# Fitting an antibody to a helix and loop on a plasmid stabilization protein

An oily surface gains from being buried, whereas a charged group pays for leaving water unless it finds a partner. The site considered here, on a plasmid stabilization protein from Bdellovibrionales, presents both at once. One helical face carries hydrophobic side chains beside glutamates, and a nearby loop mixes aromatic, polar and acidic residues. An antibody Fv has to cover the former without stranding the latter.

The target sequence is: MALYEIEEADQFLKDVEEAAVWILITNLEQSESLANKKVNDLKTDLDSLRERLRSYPESGEAGEVPGLRRFPIYEGRYSAKWIVIHSARLVTLVALSDSKYPRQLRQFHIDDDE

The starting Fv is: VH: QVQLVQSGAEVKKPGSSVKVSCKASGYTFTSFVIHWVRQAPGQGLEWMGWILPYENIKQYNEKFKGRVTITADKSTSTAYMELSSLRSEDTAVYYCARKKKGVLYWGQGTTVTVSS VL: DIQMTQSPSSLSASVGDRVTITCKASQNIGDGLAWYQQKPGKAPKSLISSASTLQSGVPSRFSGSGSGTDFTLTISSLQPEDFATYFCQQTITLILTFGQGTKVEIK

The two are predicted to dock like this:
Amino acid sequence: MALYEIEEADQFLKDVEEAAVWILITNLEQSESLANKKVNDLKTDLDSLRERLRSYPESGEAGEVPGLRRFPIYEGRYSAKWIVIHSARLVTLVALSDSKYPRQLRQFHIDDDE
Amino acid sequence: QVQLVQSGAEVKKPGSSVKVSCKASGYTFTSFVIHWVRQAPGQGLEWMGWILPYENIKQYNEKFKGRVTITADKSTSTAYMELSSLRSEDTAVYYCARKKKGVLYWGQGTTVTVSS
Amino acid sequence: DIQMTQSPSSLSASVGDRVTITCKASQNIGDGLAWYQQKPGKAPKSLISSASTLQSGVPSRFSGSGSGTDFTLTISSLQPEDFATYFCQQTITLILTFGQGTKVEIK
């Protein structure tokens, strides 16, 4: 069985980071262990999606535009979106969007002198 | 009781910098986002940025990118906002605010006056 | 970014009047809206969260309603201590976005 290669666009990587930060912040006030578990659940769901797309690149639903695929993860809070380039056996993950709210976290500055 | 106590008023010249402190007490400092918001005389509220001290994660309003630096000192439970290259338009009251359950709880404000 | 538009920008009213302030979001924010009161020289004070949930210690004459894009703050019978500026704020993102404020003045 020929597997597809997974590529992750810069916007997807930023979207994942923003989602993880949102999950951390919104759960941390209750407990650190809950917040870390919830962030890890997102990572686990993304890993499961990546593995599925290697074998089943056309899985999921049609997206907003021709050629775009989508699949809900994290109990439906986020929608992962990708395109498939069959001639290159390539899946490009292009976005992770919040199913309810717009993305407002465009940049993070992580202090490099930590 | 939860408190955010800010440093005192400052008078600055154009081109200089100001660093405002916000000392938190009565809650777990590292677990809550602290926002910085300013209000020019007679104007509305303008968001400057936030920090989560837990992992030193921060975001700035693009308007201030390059001029604003937000930091936190976990050992003193104190957040800081430094604004450089001050202009007369930066004259405002600067607030820190903690977000809890979808609302903001505000410090008393720090008046910064930029005059020639 | 989500834009928040308040109206009116100011109003004059008498003690006992019913006052209505509106806030419109540039996109659907569900019930993710807070209202604040600010008196001159003071920091803003929280009144309402989640569009309609009254904060502890806030008098029951204050109420909030709406969802989606259109929201209303109502003061059922204006009191002398209610002359202040009122702000709405969307709460669904970490970027804070405020309405421009509504100043409630003595007629």

Every structure here is a prediction, and each change in binding is a computer model's estimate rather than a measurement. Residues are numbered sequentially along each chain, not by an antibody scheme. Antibody residues carry the prefix VH or VL, and those without one belong to the target. Each round mutates the working design, the best so far, and is compared with it.

At the outset, VH S31, VH V33, VH W50, VH L52, VH Y54 and VH I57 cover the helix at V21, L24, I25 and L28, while VH F32 lies against E29. VL L94 meets W22 and I25, and VL I92 rests on Y101 in the loop.

## The helix face around L28

The first round combines VH Y54→N, VL T93→R and VL L94→F, and predicted affinity falls sharply. In the starting design, VH Y54 of CDR-H2 lies across L24 and L28 and hydrogen-bonds to E32, while VL T93 of CDR-L3 only grazes W22. The variant cannot be placed reliably, so its contacts are unknown. Asparagine lacks the tyrosine's reach and broad surface, but any of the three mutations could contribute.

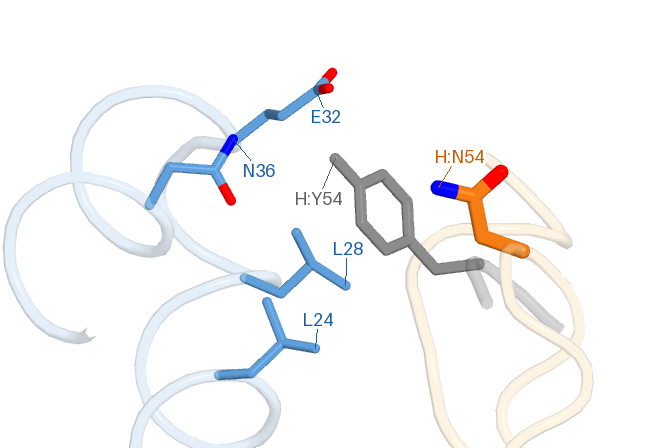
VH Y54→N is overlaid on the earlier pose near L24, L28, E32 and N36, with the old side chain gray, the new one orange and target residues blue. Each close-up shows one of several predicted models, with close polar atoms joined by dashes; the text goes by what most predictions agree on, which may be fewer bonds.

VH Y54→F alone also lowers predicted affinity. Phenylalanine keeps the ring but lacks the hydroxyl that bonds to E32, and the model no longer settles on a pose. This suggests that the polar tip matters even when the hydrophobic surface is preserved.

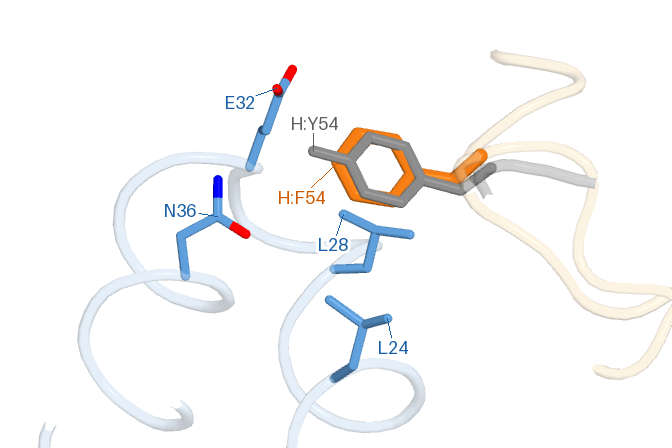
VH Y54→F is shown with L24, L28, E32 and N36.

With VH Y54→L, predicted affinity again falls. Leucine could in principle nestle against L24 and L28, but it offers E32 nothing, and the pose is again uncertain. Tyrosine probably suits this spot because it spans the boundary between oily and charged surface. The starting sequence remains the working design.

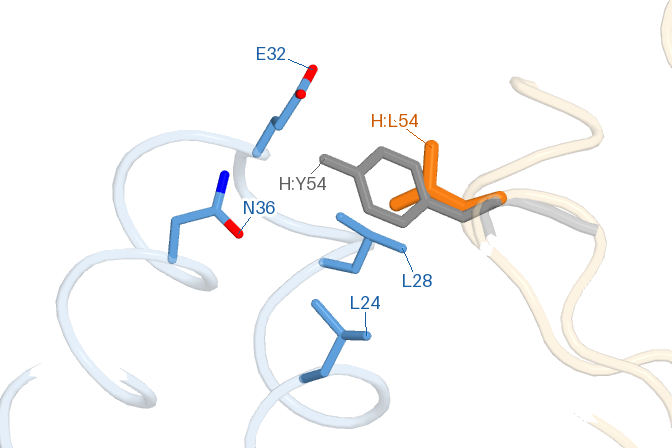
VH Y54→L is overlaid on the earlier pose beside L24, L28, E32 and N36.

Round 4 makes VH S31→N, VH Y54→K and VL L94→R, and predicted affinity drops steeply. No dependable pose emerges. Lysine might pair with E32, but it gives up the ring over the leucines, and arginine brings a charge to where VL L94 lay against W22 and I25. Burying charge there is a plausible cost, although the mutations cannot be judged separately.

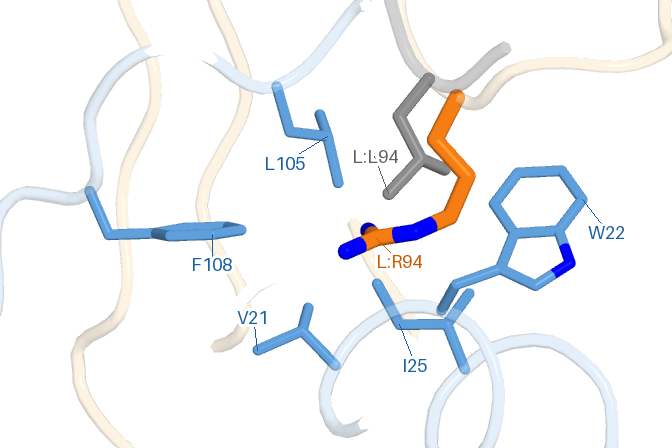
VL L94→R is overlaid on the earlier pose among V21, W22, I25, L105 and F108.

Taken by itself, VH S31→N raises predicted affinity. The serine, in CDR-H1, simply rests against L28. Asparagine keeps that contact and adds a hydrogen bond to the L28 backbone, and VH Y54 picks up one to N36. The longer amide side chain appears to exploit the polar main chain of an otherwise hydrophobic residue. The mutation enters the working design, a reminder that an unfavorable combination can hide a useful member.

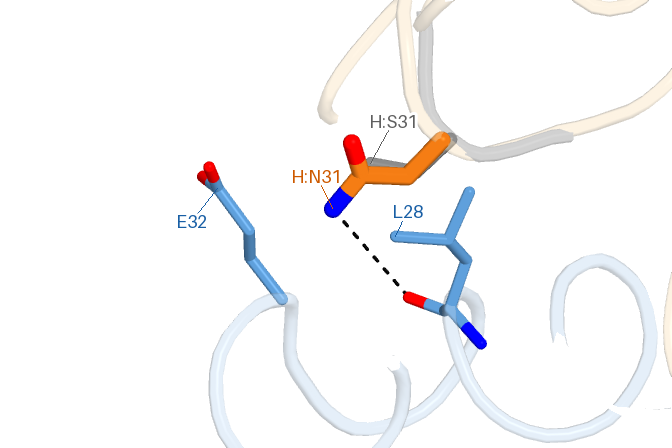
VH S31→N is shown with L28 and E32.

## E29 and the edges of the site

Round 6 introduces VH F32→R, VH V33→I and VH Q59→I, with a large fall in predicted affinity. Beforehand, VH F32 leans on E29, VH V33 meets I25, and VH Q59 lies against F108 while hydrogen-bonding to the Q107 backbone. The variant's position is unresolved. Isoleucine cannot make glutamine's side-chain hydrogen bond and might crowd I25 where valine fits. Whatever attraction the arginine has for E29 does not offset the losses.

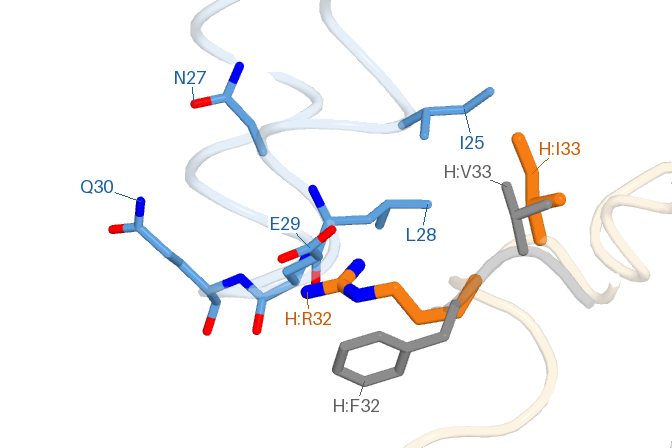
VH F32→R and VH V33→I are overlaid on the earlier pose near I25, L28 and E29.

Predicted affinity likewise falls far with VH F32→L, VH K100→R and VH K101→R. All three original residues gather around E29: the phenylalanine rests on it, VH K100 brushes it, and VH K101 bonds to it through the main chain. The two CDR-H3 swaps preserve charge, so a change in shape or packing is the likelier cause, but no trustworthy pose is available to check.

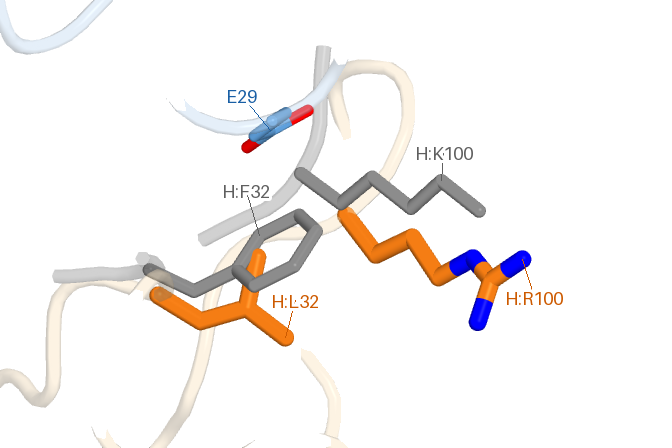
VH F32→L and VH K100→R are shown with E29.

VL Q27→I leaves predicted affinity essentially unchanged. The glutamine, in CDR-L1, makes only glancing contact with P102 and Q104, whereas isoleucine sits against P102. Across the interface, the bond from VH Y54 to N36 disappears. A little extra hydrophobic contact at this edge brings no net benefit, and the mutation is not kept.

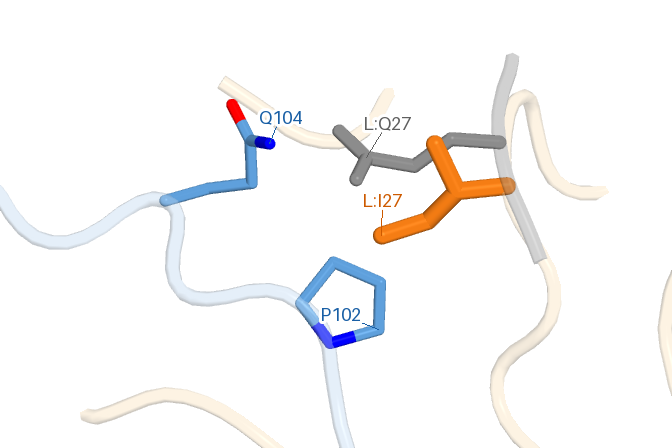
VL Q27→I is shown with P102 and Q104.

Round 9, with VH F32→G, VL Q27→N and VL I29→V, also holds predicted affinity about level. Glycine gives up most of the contact with E29, the asparagine has no lasting partner, and the valine skims Y101 just as the isoleucine did. Meanwhile VH R98 forms a salt bridge with E29. Removing the ring may open a path for this arginine, trading one interaction for another. The working design stays as it is.

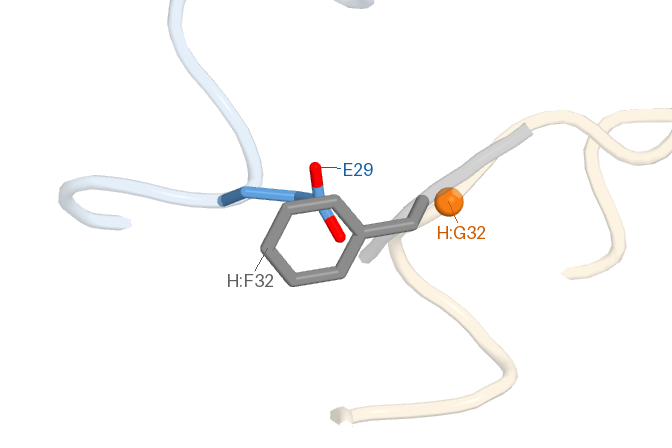
VH F32→G is shown with E29.

Next come VH K58→H, VH K99→R and VH K101→G, and predicted affinity rises. VH K99 scarcely reached E29, but the arginine forms a salt bridge with it. Glycine retains the hydrogen bond from VH position 101 to E29, as a main-chain interaction allows. The histidine loses the lysine's salt bridge to D111 and its backbone bond with H109, keeping only light contact with the loop, and VH Y54 lets go of N36. The new salt bridge is an attractive explanation, though it is not tested alone. All three mutations are carried forward.

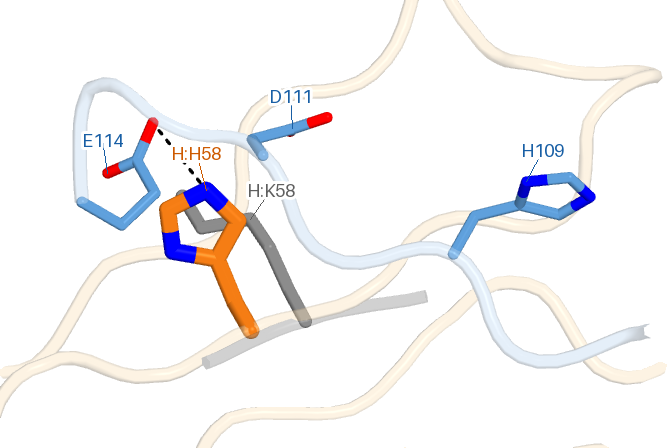
VH K58→H is shown with H109, D111 and E114.

## The light chain and the target loop

Round 11 brings together VL G30→Y, VL G32→A and VL T93→A, and predicted affinity rises again. Where glycine hardly met Y101, the tyrosine packs against it and hydrogen-bonds to the K100 backbone. VL position 32 has no stable target contact before or after, and VL A93 exchanges the threonine's contact with Q104 for a faint one with Q107. Farther along the loop, VH I57 gains contact with I110 and the VH Y60 backbone bonds to D111. The tyrosine is the most visible addition, but the alanines may help the loops settle. All three join the working design.

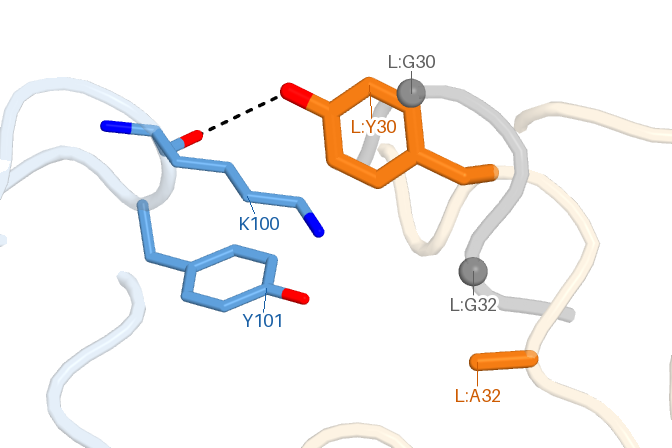
VL G30→Y and VL G32→A are shown with K100 and Y101.

Changing CDR-L3 by VL A93→S, VL L94→F and VL I95→G lowers predicted affinity. The serine is only loosely engaged, and the phenylalanine keeps the leucine's contacts with W22 and F108 while adding I25. Glycine, however, abandons the isoleucine's packing on Q107 and F108, and the salt bridge from framework residue VH K65 to D111 is lost. These losses probably outweigh anything the larger ring adds, so the set is discarded.

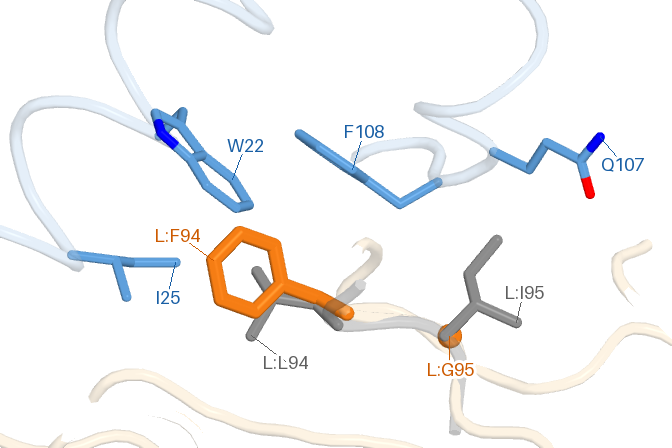
VL L94→F and VL I95→G are shown with W22, I25, Q107 and F108.

## Packing along the helix and loop

In round 13, VH N31→H, VH L52→V and VH G101→K cause a steep fall in predicted affinity. Histidine still touches L28 but loses the hydrogen bond to its backbone. VH L52 covers L24 and L28, whereas the shorter valine only just reaches L28. The restored lysine keeps the main-chain bond to E29. The weakened hold around L28 is the likely cause, though its share cannot be divided between the mutations.

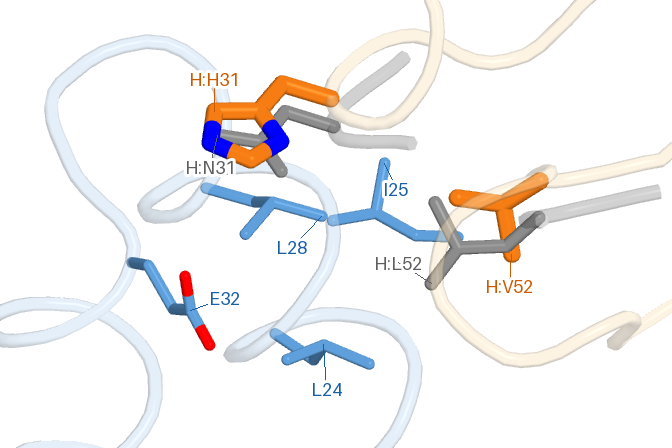
VH N31→H and VH L52→V are shown with L24, I25, L28 and E32.

Predicted affinity also drops heavily with VH L52→F, VH H58→T and VL I92→L. In the working design, VH H58 now pairs backbone to backbone with D111 and lies against D113, while VL I92 contacts Y101 and L105. The variant has no well-defined pose. A rigid ring may fit poorly against L24 and L28, but the other two mutations also reshape residues that hold the target.

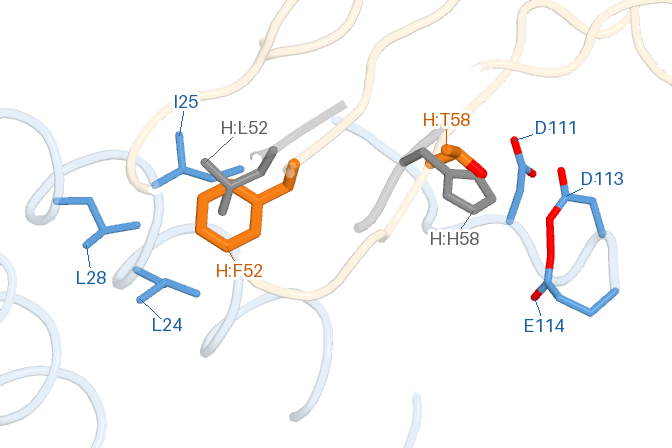
VH L52→F and VH H58→T are overlaid on the earlier pose near L24, L28, D111 and D113.

VL I92→R, made alone, reduces predicted affinity. Arginine stays against Y101 but loses L105, and the pose shifts. VL L94 gains contact with I25 and L105, the VH H58 backbone switches from D111 to H109, VH Q59 leaves H109, and VH Y60 loses its bond to D111. A compact hydrophobic residue here seems to help keep the whole target loop in register.

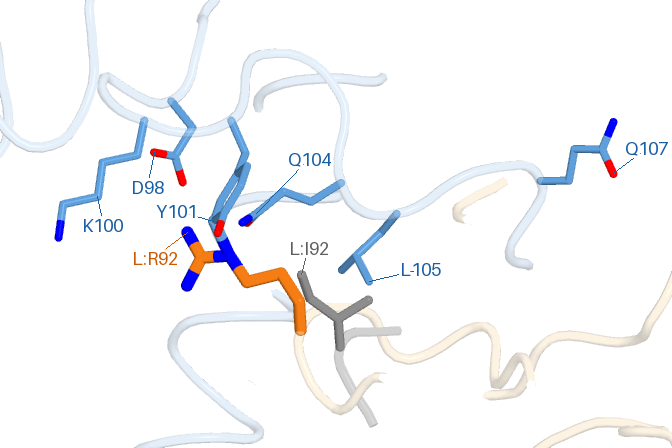
VL I92→R is shown with Y101, Q104, L105 and Q107.

VH E55→D sends predicted affinity sharply down. Either acid only brushes L24, and the one evident loss is the contact between VH Q59 and H109. The contacts do not explain so large an effect. The shorter side chain might alter the conformation of CDR-H2, but that is conjecture.

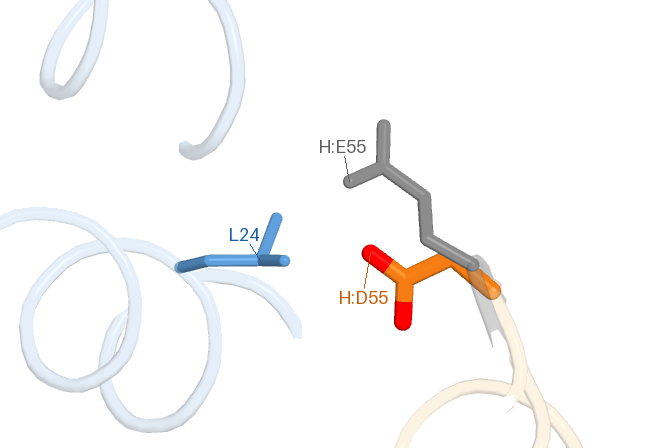
VH E55→D is shown with L24.

A large fall in predicted affinity also follows VH F32→L. Leucine retains little of the ring's contact with E29, and the backbone bond from VH G101 to E29 disappears. Because glycine was tolerated in round 9, in a different background and with other mutations, the ring cannot be called indispensable. Leucine may be too small to replace it yet too bulky to admit a substitute such as VH R98.

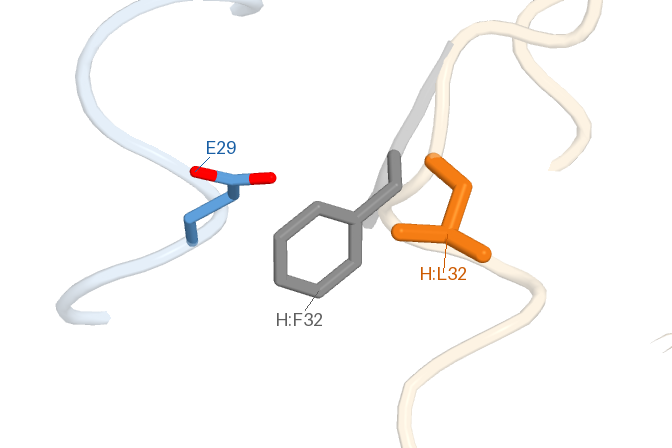
VH F32→L is shown with E29.

With VH L52→Y, predicted affinity falls steeply. The leucine's fit against L24 and L28 gives way to a complex the model cannot position with confidence. Together with the variants containing valine and phenylalanine, this suggests a space suited to leucine, where a smaller side chain falls short and a ring crowds its neighbors.

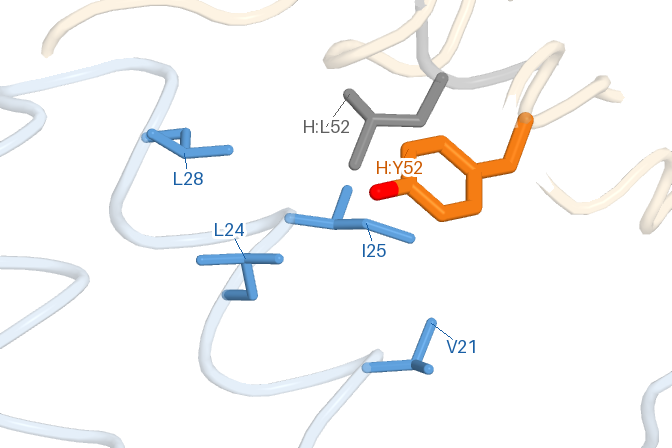
VH L52→Y is overlaid on the earlier pose among V21, L24, I25 and L28.

## The assembled interface

The best design is the one reached in round 11, carrying VH S31→N, VH K58→H, VH K99→R, VH K101→G, VL G30→Y, VL G32→A and VL T93→A. Its predicted affinity is far above that of the start, although the modelled interface is only moderately certain.

Its sequence is: VH: QVQLVQSGAEVKKPGSSVKVSCKASGYTFTNFVIHWVRQAPGQGLEWMGWILPYENIHQYNEKFKGRVTITADKSTSTAYMELSSLRSEDTAVYYCARRKGGVLYWGQGTTVTVSS VL: DIQMTQSPSSLSASVGDRVTITCKASQNIYDALAWYQQKPGKAPKSLISSASTLQSGVPSRFSGSGSGTDFTLTISSLQPEDFATYFCQQTIALILTFGQGTKVEIK

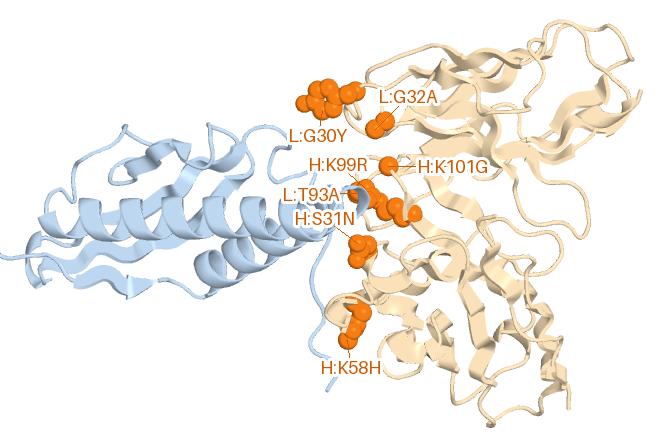
The whole complex is shown with the target pale blue, the Fv pale orange and the side chains that differ from the start as orange spheres.

On the helix, the predictions favor closely fitted hydrophobic residues with polar groups at the margins. VH L52 covers L24 and L28, VH V33 and VH W50 cover I25, and VH Y54 supplies both a ring for the leucines and a hydroxyl for E32. An amide at VH position 31 reaches the L28 backbone. E29 is served by the ring of VH F32, the charge of VH R99 and the main chain of VH G101.

On the loop, the favored designs place VL Y30 and VL I92 against Y101 and aliphatic residues at VL positions 94 and 95 against F108, with VL L94 also meeting W22. D111 is held by the backbones of VH H58 and VH Y60 and the charge of VH K65.

The predictions argue against removing the hydroxyl of VH Y54, resizing VH L52, putting leucine at VH position 32, shortening VH E55 or placing arginine at VL position 92. With less certainty, they also disfavor a charge at VL position 94 and the loss of the VL I95 side chain.